Student: The target is an IS607 family transposase from Microcystis: MNARYKPGEFAKKINRSIGTLRIWDKNGKLPAHRLPSGHRYYTEEDYYKALSLEQPQIQKKTVIYARVSSAKQKQDLIRQIEALERFCLARGYIIDEVIEEIGGGLNYTRPQFLRLMAMIENQQIGILVIAFKDRLCRFGFEYFEHFLKSHEGKLIVANTQT

The starting nanobody, numbered sequentially along the chain, is: EVQLVESGGGLVQPGGSLRLSCAASGSSDGFFIYAWYRQAPGKGRELVAGIENGGSTGYADSVKGRFTISRDNAKNTLYLQMNSLRPEDTAVYYCAFLEFIPGAGRIDIYWGQGTLVTVSS

The predicted pose of the binder on its target:
């Protein structure tokens, strides 16, 4: 009778995202229970508490992410950012942050990339704007696009010509 | 958890060839990448080549056309065929497994211990 649900299972049960559960845990609205291992779980009592909660209202950012592979390409990075700023202006997007990085697209330990992933996980990004798919990552673009969508964000690729 | 063991390093003359192997244990249900990195003396670790679970490959510009990454799924073994070797290819080569954790945006990286490749006359 006292079932323990993993965050993903519980999110489905209450028809909310995992990101919503993380926000409620962080802000104290619905704290997660923790196993000795540190893993989160929820109970049936949590289900009834969750029925009374409204989805969080978070001010989401419009963020530009720009990347080149080496320091020798710094001027290309500047041009990439300027083009993205013009793209956003033309479409009425107010840019909250520009994240720039020098590092290879296959290097998934890039510091600003990891920072971007943390921002997405915390639902801080409403719109992410990049020049091309390969500016974000070499492989797994659809994984990251899905990850952003599942955390209430939208990915815009400025140069998506097929 | 994934464990990685590299082999096949050694001394080779410029213009020569070597094939590195990486025996992997463990598995992932999600999206993942096997990769080769290298670290030359006094330098940082850099990506050489990667292959994702669907078979697409990618290479650093410095090795494109000379190196080929491949994977034998039956043996769970990653290979790096290195042709036309140059002295600047001298490095410790590391096998890596990048596991993408669904829903969390986390990337777990598992490293091998490395195998030395020396390209010298």

Tutor: All the structures and binding effects we discuss are computed, and none is measured.

Student: What does Y59W do in the first round?

Tutor: It is predicted to be harmless, with no real gain, so the starting design remains the baseline. That design has no reliable modelled placement on the target. The larger ring of W59, in CDR2, only grazes target L106.

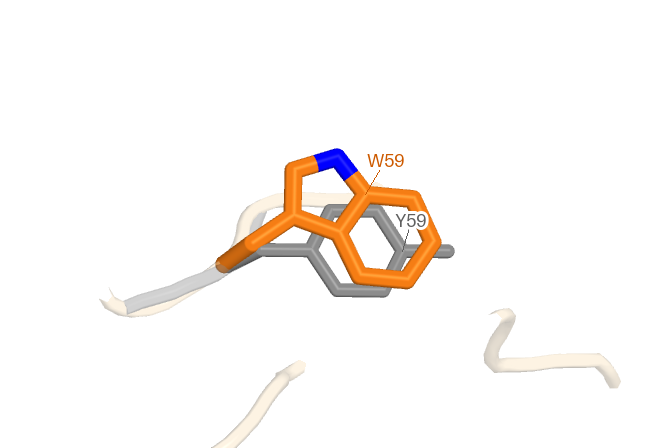
Y59W, with the old side chain gray and the new one orange; target residues, blue in these close-ups, are too distant to appear here. In every panel, a dashed line is a polar contact in that particular model; some don't hold up in repeat predictions, and the text doesn't count them.

Student: And A104G, in CDR3?

Tutor: It is expected to enhance affinity and becomes the baseline. The binder now settles into a pose, with G104 lightly brushing target E121, Y143 and F147. Such faint contacts explain little, but losing the methyl group may give the loop room or flexibility to fit this surface.

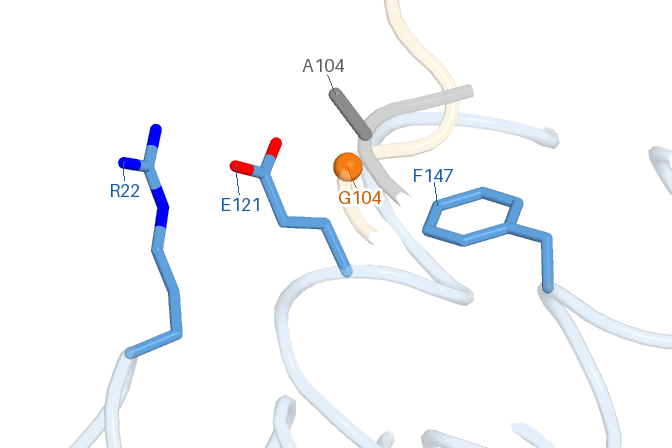
A104G with target R22, E121 and F147.

Student: What about F100N+D108N, both in CDR3?

Tutor: The pair is predicted to be very harmful and is dropped. Binder F100 nestles among target Y108, Y143 and F144, whereas binder D108 has no stable contact. After the edits, no dependable pose remains. Removing a ring from an aromatic cluster is the likelier cause, though this round cannot separate the two.

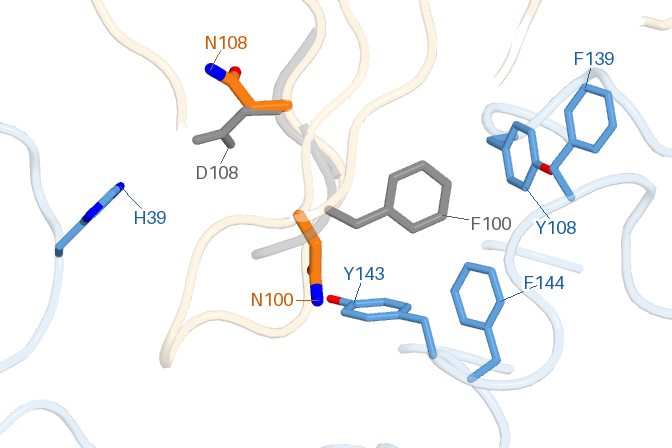
F100N+D108N overlaid on the baseline pose, with target H39, Y108, F139, Y143 and F144.

Student: How does F31T+G103R fare?

Tutor: It is expected to reduce affinity, so the baseline stays. F31, in CDR1, rests against target F139 and G140, and G103, in CDR3, skims I18, F147 and H151. The variant's placement is uncertain. Threonine offers less nonpolar surface and arginine adds bulk and charge, so either could be responsible.

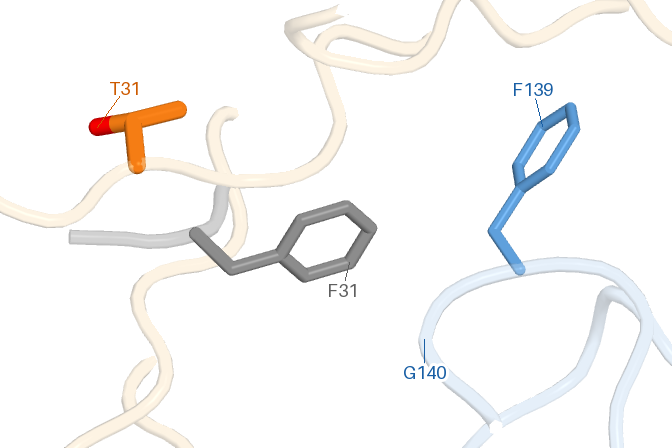
F31T overlaid on the baseline pose, with target F139 and G140.

Student: Next comes G50A+R106Q.

Tutor: This pair is predicted to be helpful, and both edits enter the baseline. In CDR2, A50 grazes target F139 just as glycine does. In CDR3, R106 has a backbone hydrogen bond to target Y143, while Q106 instead lies against target R22. Binder Y37 also gains a hydrogen bond to target N107, and binder I107 loses its packing on target Y108. A neutral residue may suit the neighborhood of R22 better than another positive charge, but neither edit can be credited alone.

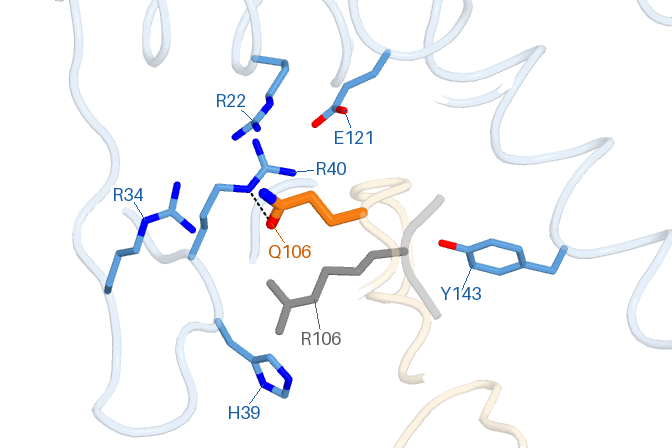
R106Q with target R22, R34, H39, R40, E121 and Y143.

Student: What happens with E99K?

Tutor: Predicted affinity is sharply reduced, and the edit is discarded. E99, in CDR3, makes only glancing contact with target H39, yet lysine leaves no convincing pose. That contact hardly explains the loss. Reversing the charge might disturb the loop or its electrostatic fit to the target.

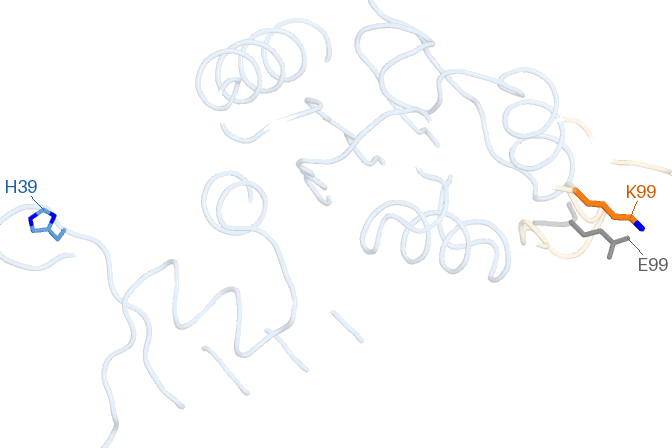
E99K with target H39.

Student: And G58D+Y110E?

Tutor: Together they are expected to reduce affinity, so neither is kept. In CDR2, G58 just reaches target L106 and F139, while D58 packs against both and against R138, with which it forms a salt bridge. Position 110, in CDR3, has no lasting contact either way. The pose shifts, restoring binder I107 against target Y108 and breaking the bond between binder Y37 and target N107. An attractive new salt bridge does not guarantee a better design, and the cost here could come from Y110E or the shift.

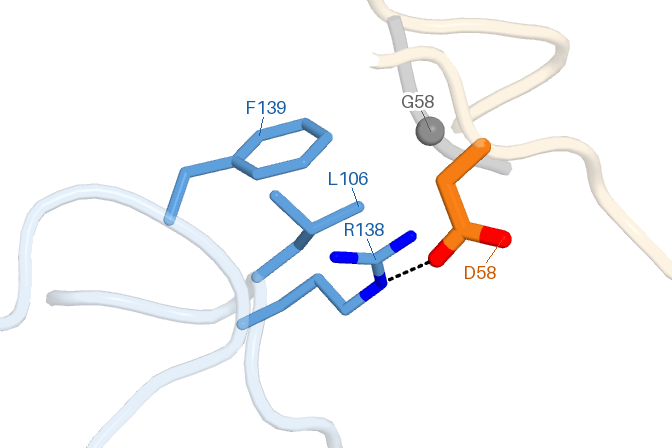
G58D with target L106, R138 and F139.

Student: What about G58L+Q106E?

Tutor: That is predicted to be strongly harmful, and the baseline holds. The light contacts of G58 and the packing of Q106 on target R22 give way to an unresolved pose. Glutamate might seem a natural partner for R22, but any such benefit fails to show. Either its charge or the bulk of leucine could be the problem.

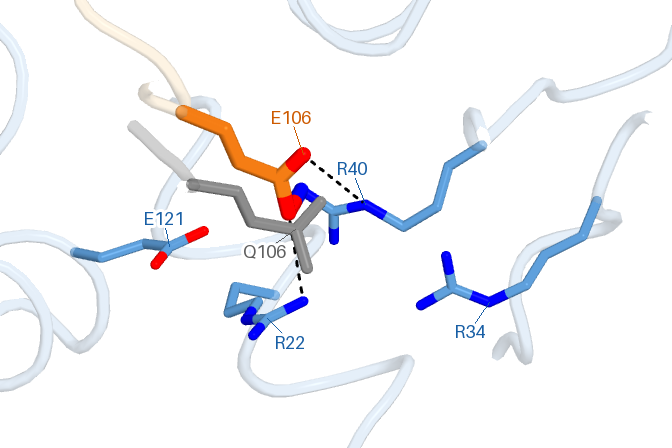
Q106E with target R22, R34, R40 and E121.

Student: How does G58S+G105P turn out?

Tutor: It is expected to enhance affinity, making a new baseline. S58 sits against target R138 and F139, closer than the passing contact of glycine. In CDR3, G105 has a backbone hydrogen bond to target Y143, whereas P105 packs against M117 and F147. Again binder I107 regains target Y108 and binder Y37 loses its bond to target N107. Proline plausibly stiffens the loop while covering a hydrophobic patch, though serine may share the credit.

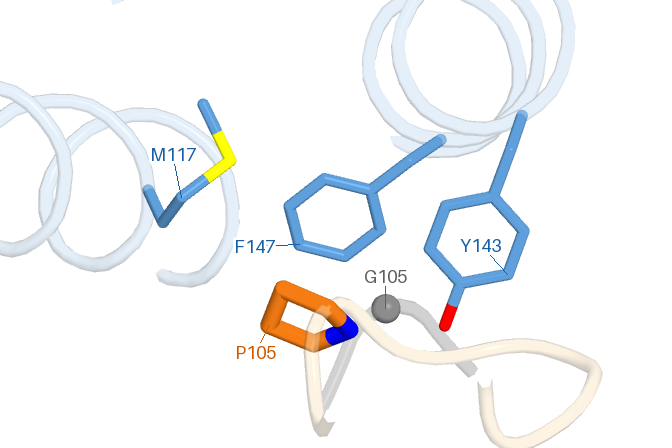
G105P with target M117, Y143 and F147.

Student: What does F100N do by itself?

Tutor: It is predicted to be very harmful and is rejected. F100 still lies among target Y108, Y143 and F144, and with asparagine the binder cannot be placed reliably. This time the edit is isolated, suggesting that a small polar amide cannot replace the ring in that cluster.

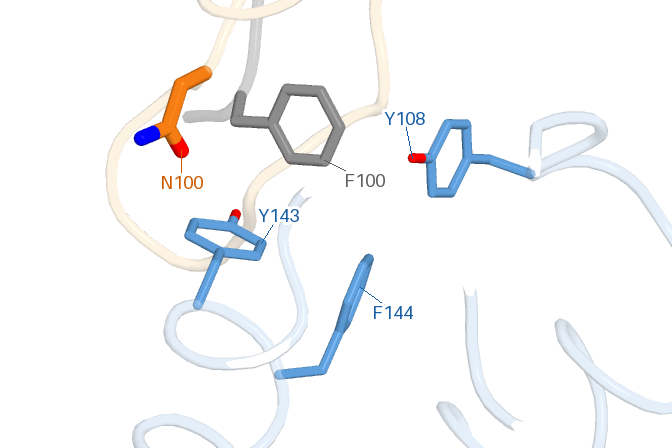
F100N overlaid on the baseline pose, with target Y108, Y143 and F144.

Student: And G104Y+P105G?

Tutor: This pair is expected to reduce affinity greatly, so we keep the baseline. There, G104 makes a backbone hydrogen bond to target Y143 and P105 covers M117 and F147. The variant has no settled pose. Tyrosine may crowd a tight turn, and glycine gives up the packing and rigidity of proline.

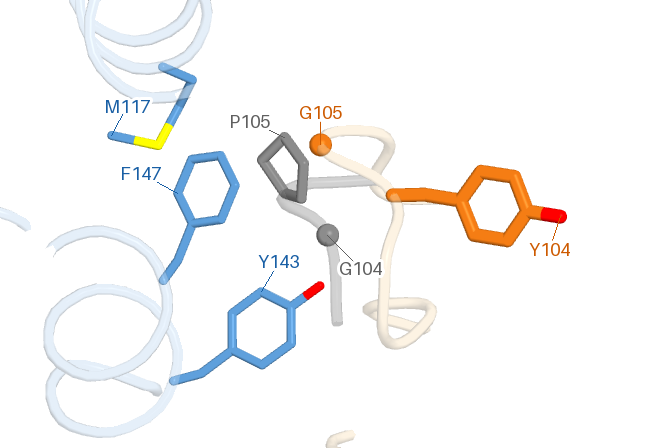
G104Y+P105G overlaid on the baseline pose, with target M117, Y143 and F147.

Student: What of S58N+Q106R?

Tutor: The prediction is strongly harmful, and both are dropped. S58 contacts target R138 and F139, and Q106 now has a backbone hydrogen bond to Y143. With the edits, the placement becomes unreliable. Arginine at 106 is compatible with a pose in an earlier baseline, so it may suit the revised loop less well, or N58 may be at fault.

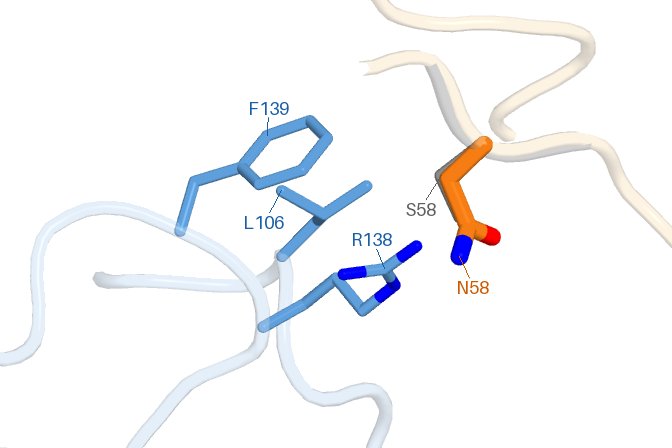
S58N overlaid on the baseline pose, with target L106, R138 and F139.

Student: How about F31Q?

Tutor: It is expected to reduce affinity substantially and is not kept. Q31 still reaches target F139 but loses the contact F31 has with G140. A flat, nonpolar ring probably covers this spot better than a flexible polar chain, which also fits the round containing F31T.

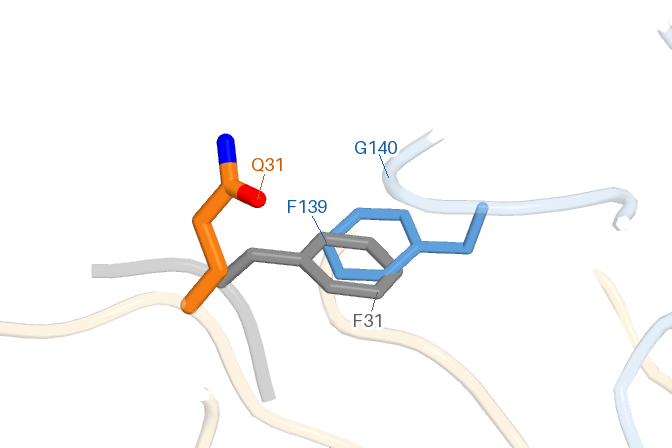
F31Q with target F139 and G140.

Student: And E52L, in CDR2?

Tutor: That edit is predicted to be very harmful, leaving the baseline unchanged. E52 packs against target F139, and leucine yields no trustworthy pose. The contacts do not explain this, since leucine would ordinarily suit an aromatic neighbor. Its branched shape or the missing charge may matter.

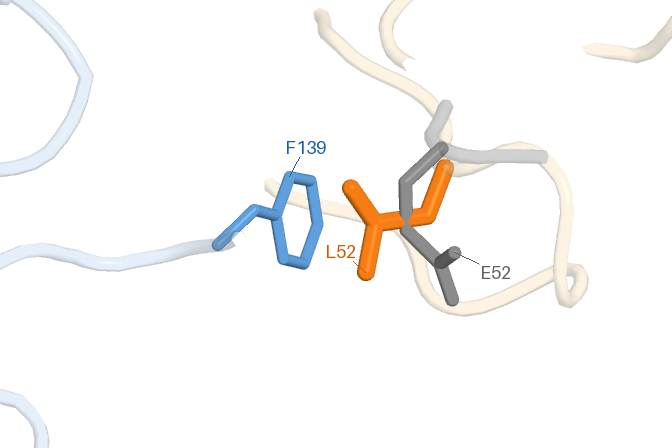
E52L overlaid on the baseline pose, with target F139.

Student: What does F31Y+S58L+G104F+Q106I do?

Tutor: The set is expected to reduce affinity severely, and none of it carries forward. In the baseline, F31 and S58 both contact target F139, while G104 and Q106 make backbone hydrogen bonds to Y143. The variant has no credible placement. Added bulk may crowd these sites, but the four edits cannot be judged separately.

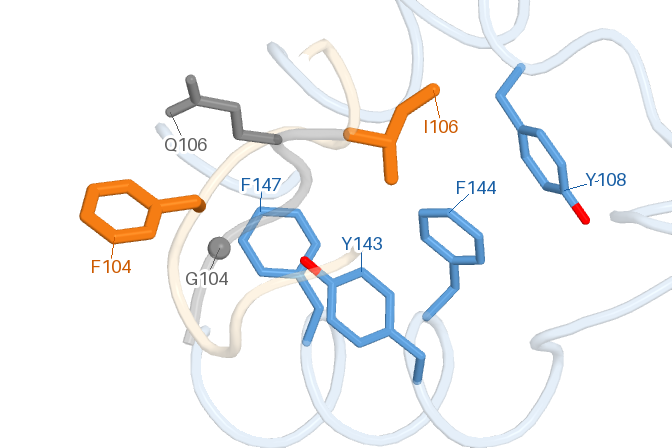
G104F+Q106I overlaid on the baseline pose, with target Y108, Y143, F144 and F147.

Student: What about Q106D alone?

Tutor: It is predicted to be strongly harmful, so glutamine stays. D106 retains the backbone hydrogen bond to target Y143, so that contact cannot account for the loss. The shorter side chain or its negative charge may be unsuitable, and charge would also fit the round containing Q106E.

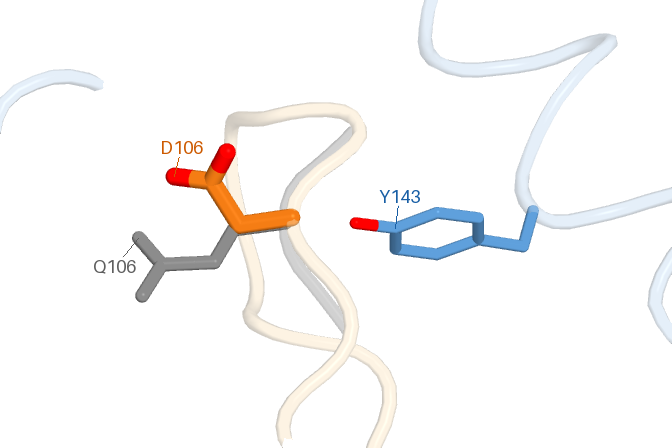
Q106D with target Y143.

Student: And S56N+S58D+E99D+I109F?

Tutor: This set is expected to enhance affinity, and all four join the baseline. In CDR2, N56 packs on target F139 as serine does. D58 keeps the contacts with R138 and F139, adds L106 and forms a salt bridge with R138. In CDR3, position 99 stays acidic and has no stable contact before or after, while binder F109 brushes target T109, which isoleucine does not. The salt bridge is a tempting explanation, but it also appears in the unfavorable G58D+Y110E round, and nothing isolates it.

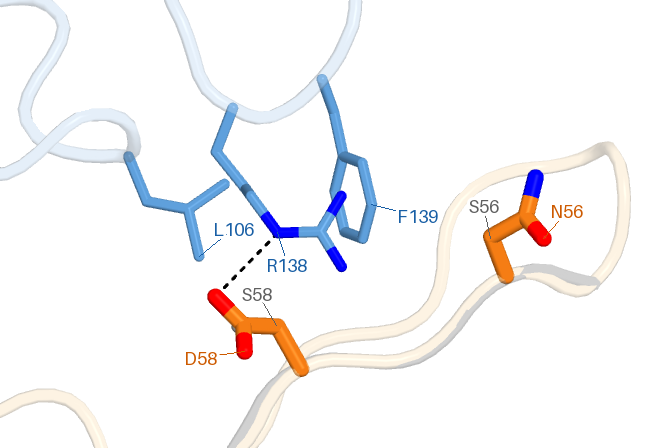
S58D+S56N with target L106, R138 and F139.

Student: Which design is best overall?

Tutor: This latest baseline, which has a confidently modelled interface and is expected to bind far better than the start. It carries G50A+S56N+G58D+E99D+A104G+G105P+R106Q+I109F.

Its sequence is: EVQLVESGGGLVQPGGSLRLSCAASGSSDGFFIYAWYRQAPGKGRELVAAIENGGNTDYADSVKGRFTISRDNAKNTLYLQMNSLRPEDTAVYYCAFLDFIPGGPQIDFYWGQGTLVTVSS

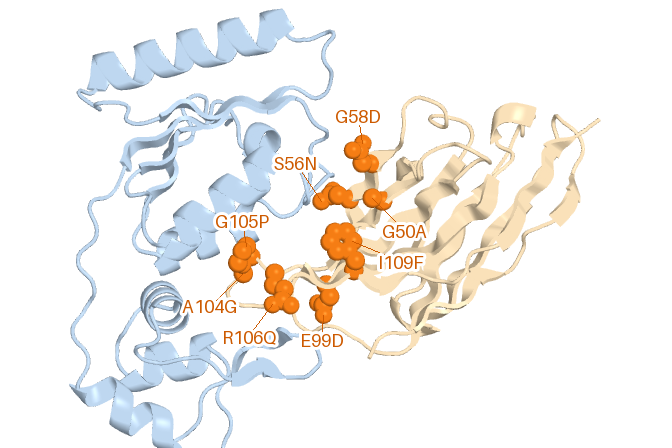
The whole final complex, with the target pale blue, the binder pale orange and side chains that differ from the start as orange spheres.

Student: So what does this target want from a binder?

Tutor: The predictions favor nonpolar coverage of two aromatic areas. At target Y108, Y143 and F144, they favor a ring at binder position 100, with binder I33, L98 and I107 also packing on Y108. At target F139, they favor F31, accompanied by I33, E52 and N56.

Beside F139, binder T57 makes a backbone hydrogen bond to target R138, and L47 packs on target L106. Position 58 accommodates serine or aspartate in improved designs, with aspartate pairing with R138.

In CDR3, binder I101, G104 and Q106 make backbone hydrogen bonds to target Y143. The predictions favor glycine at 104 and neutral glutamine at 106, and the best design puts proline at 105 against target M117 and F147.

The clearest edits to avoid, each predicted to be very harmful alone, are F100N, F31Q, E99K, E52L and Q106D. Large rings at 104 and leucine at 58 also look unfavorable, though they appear only alongside other edits.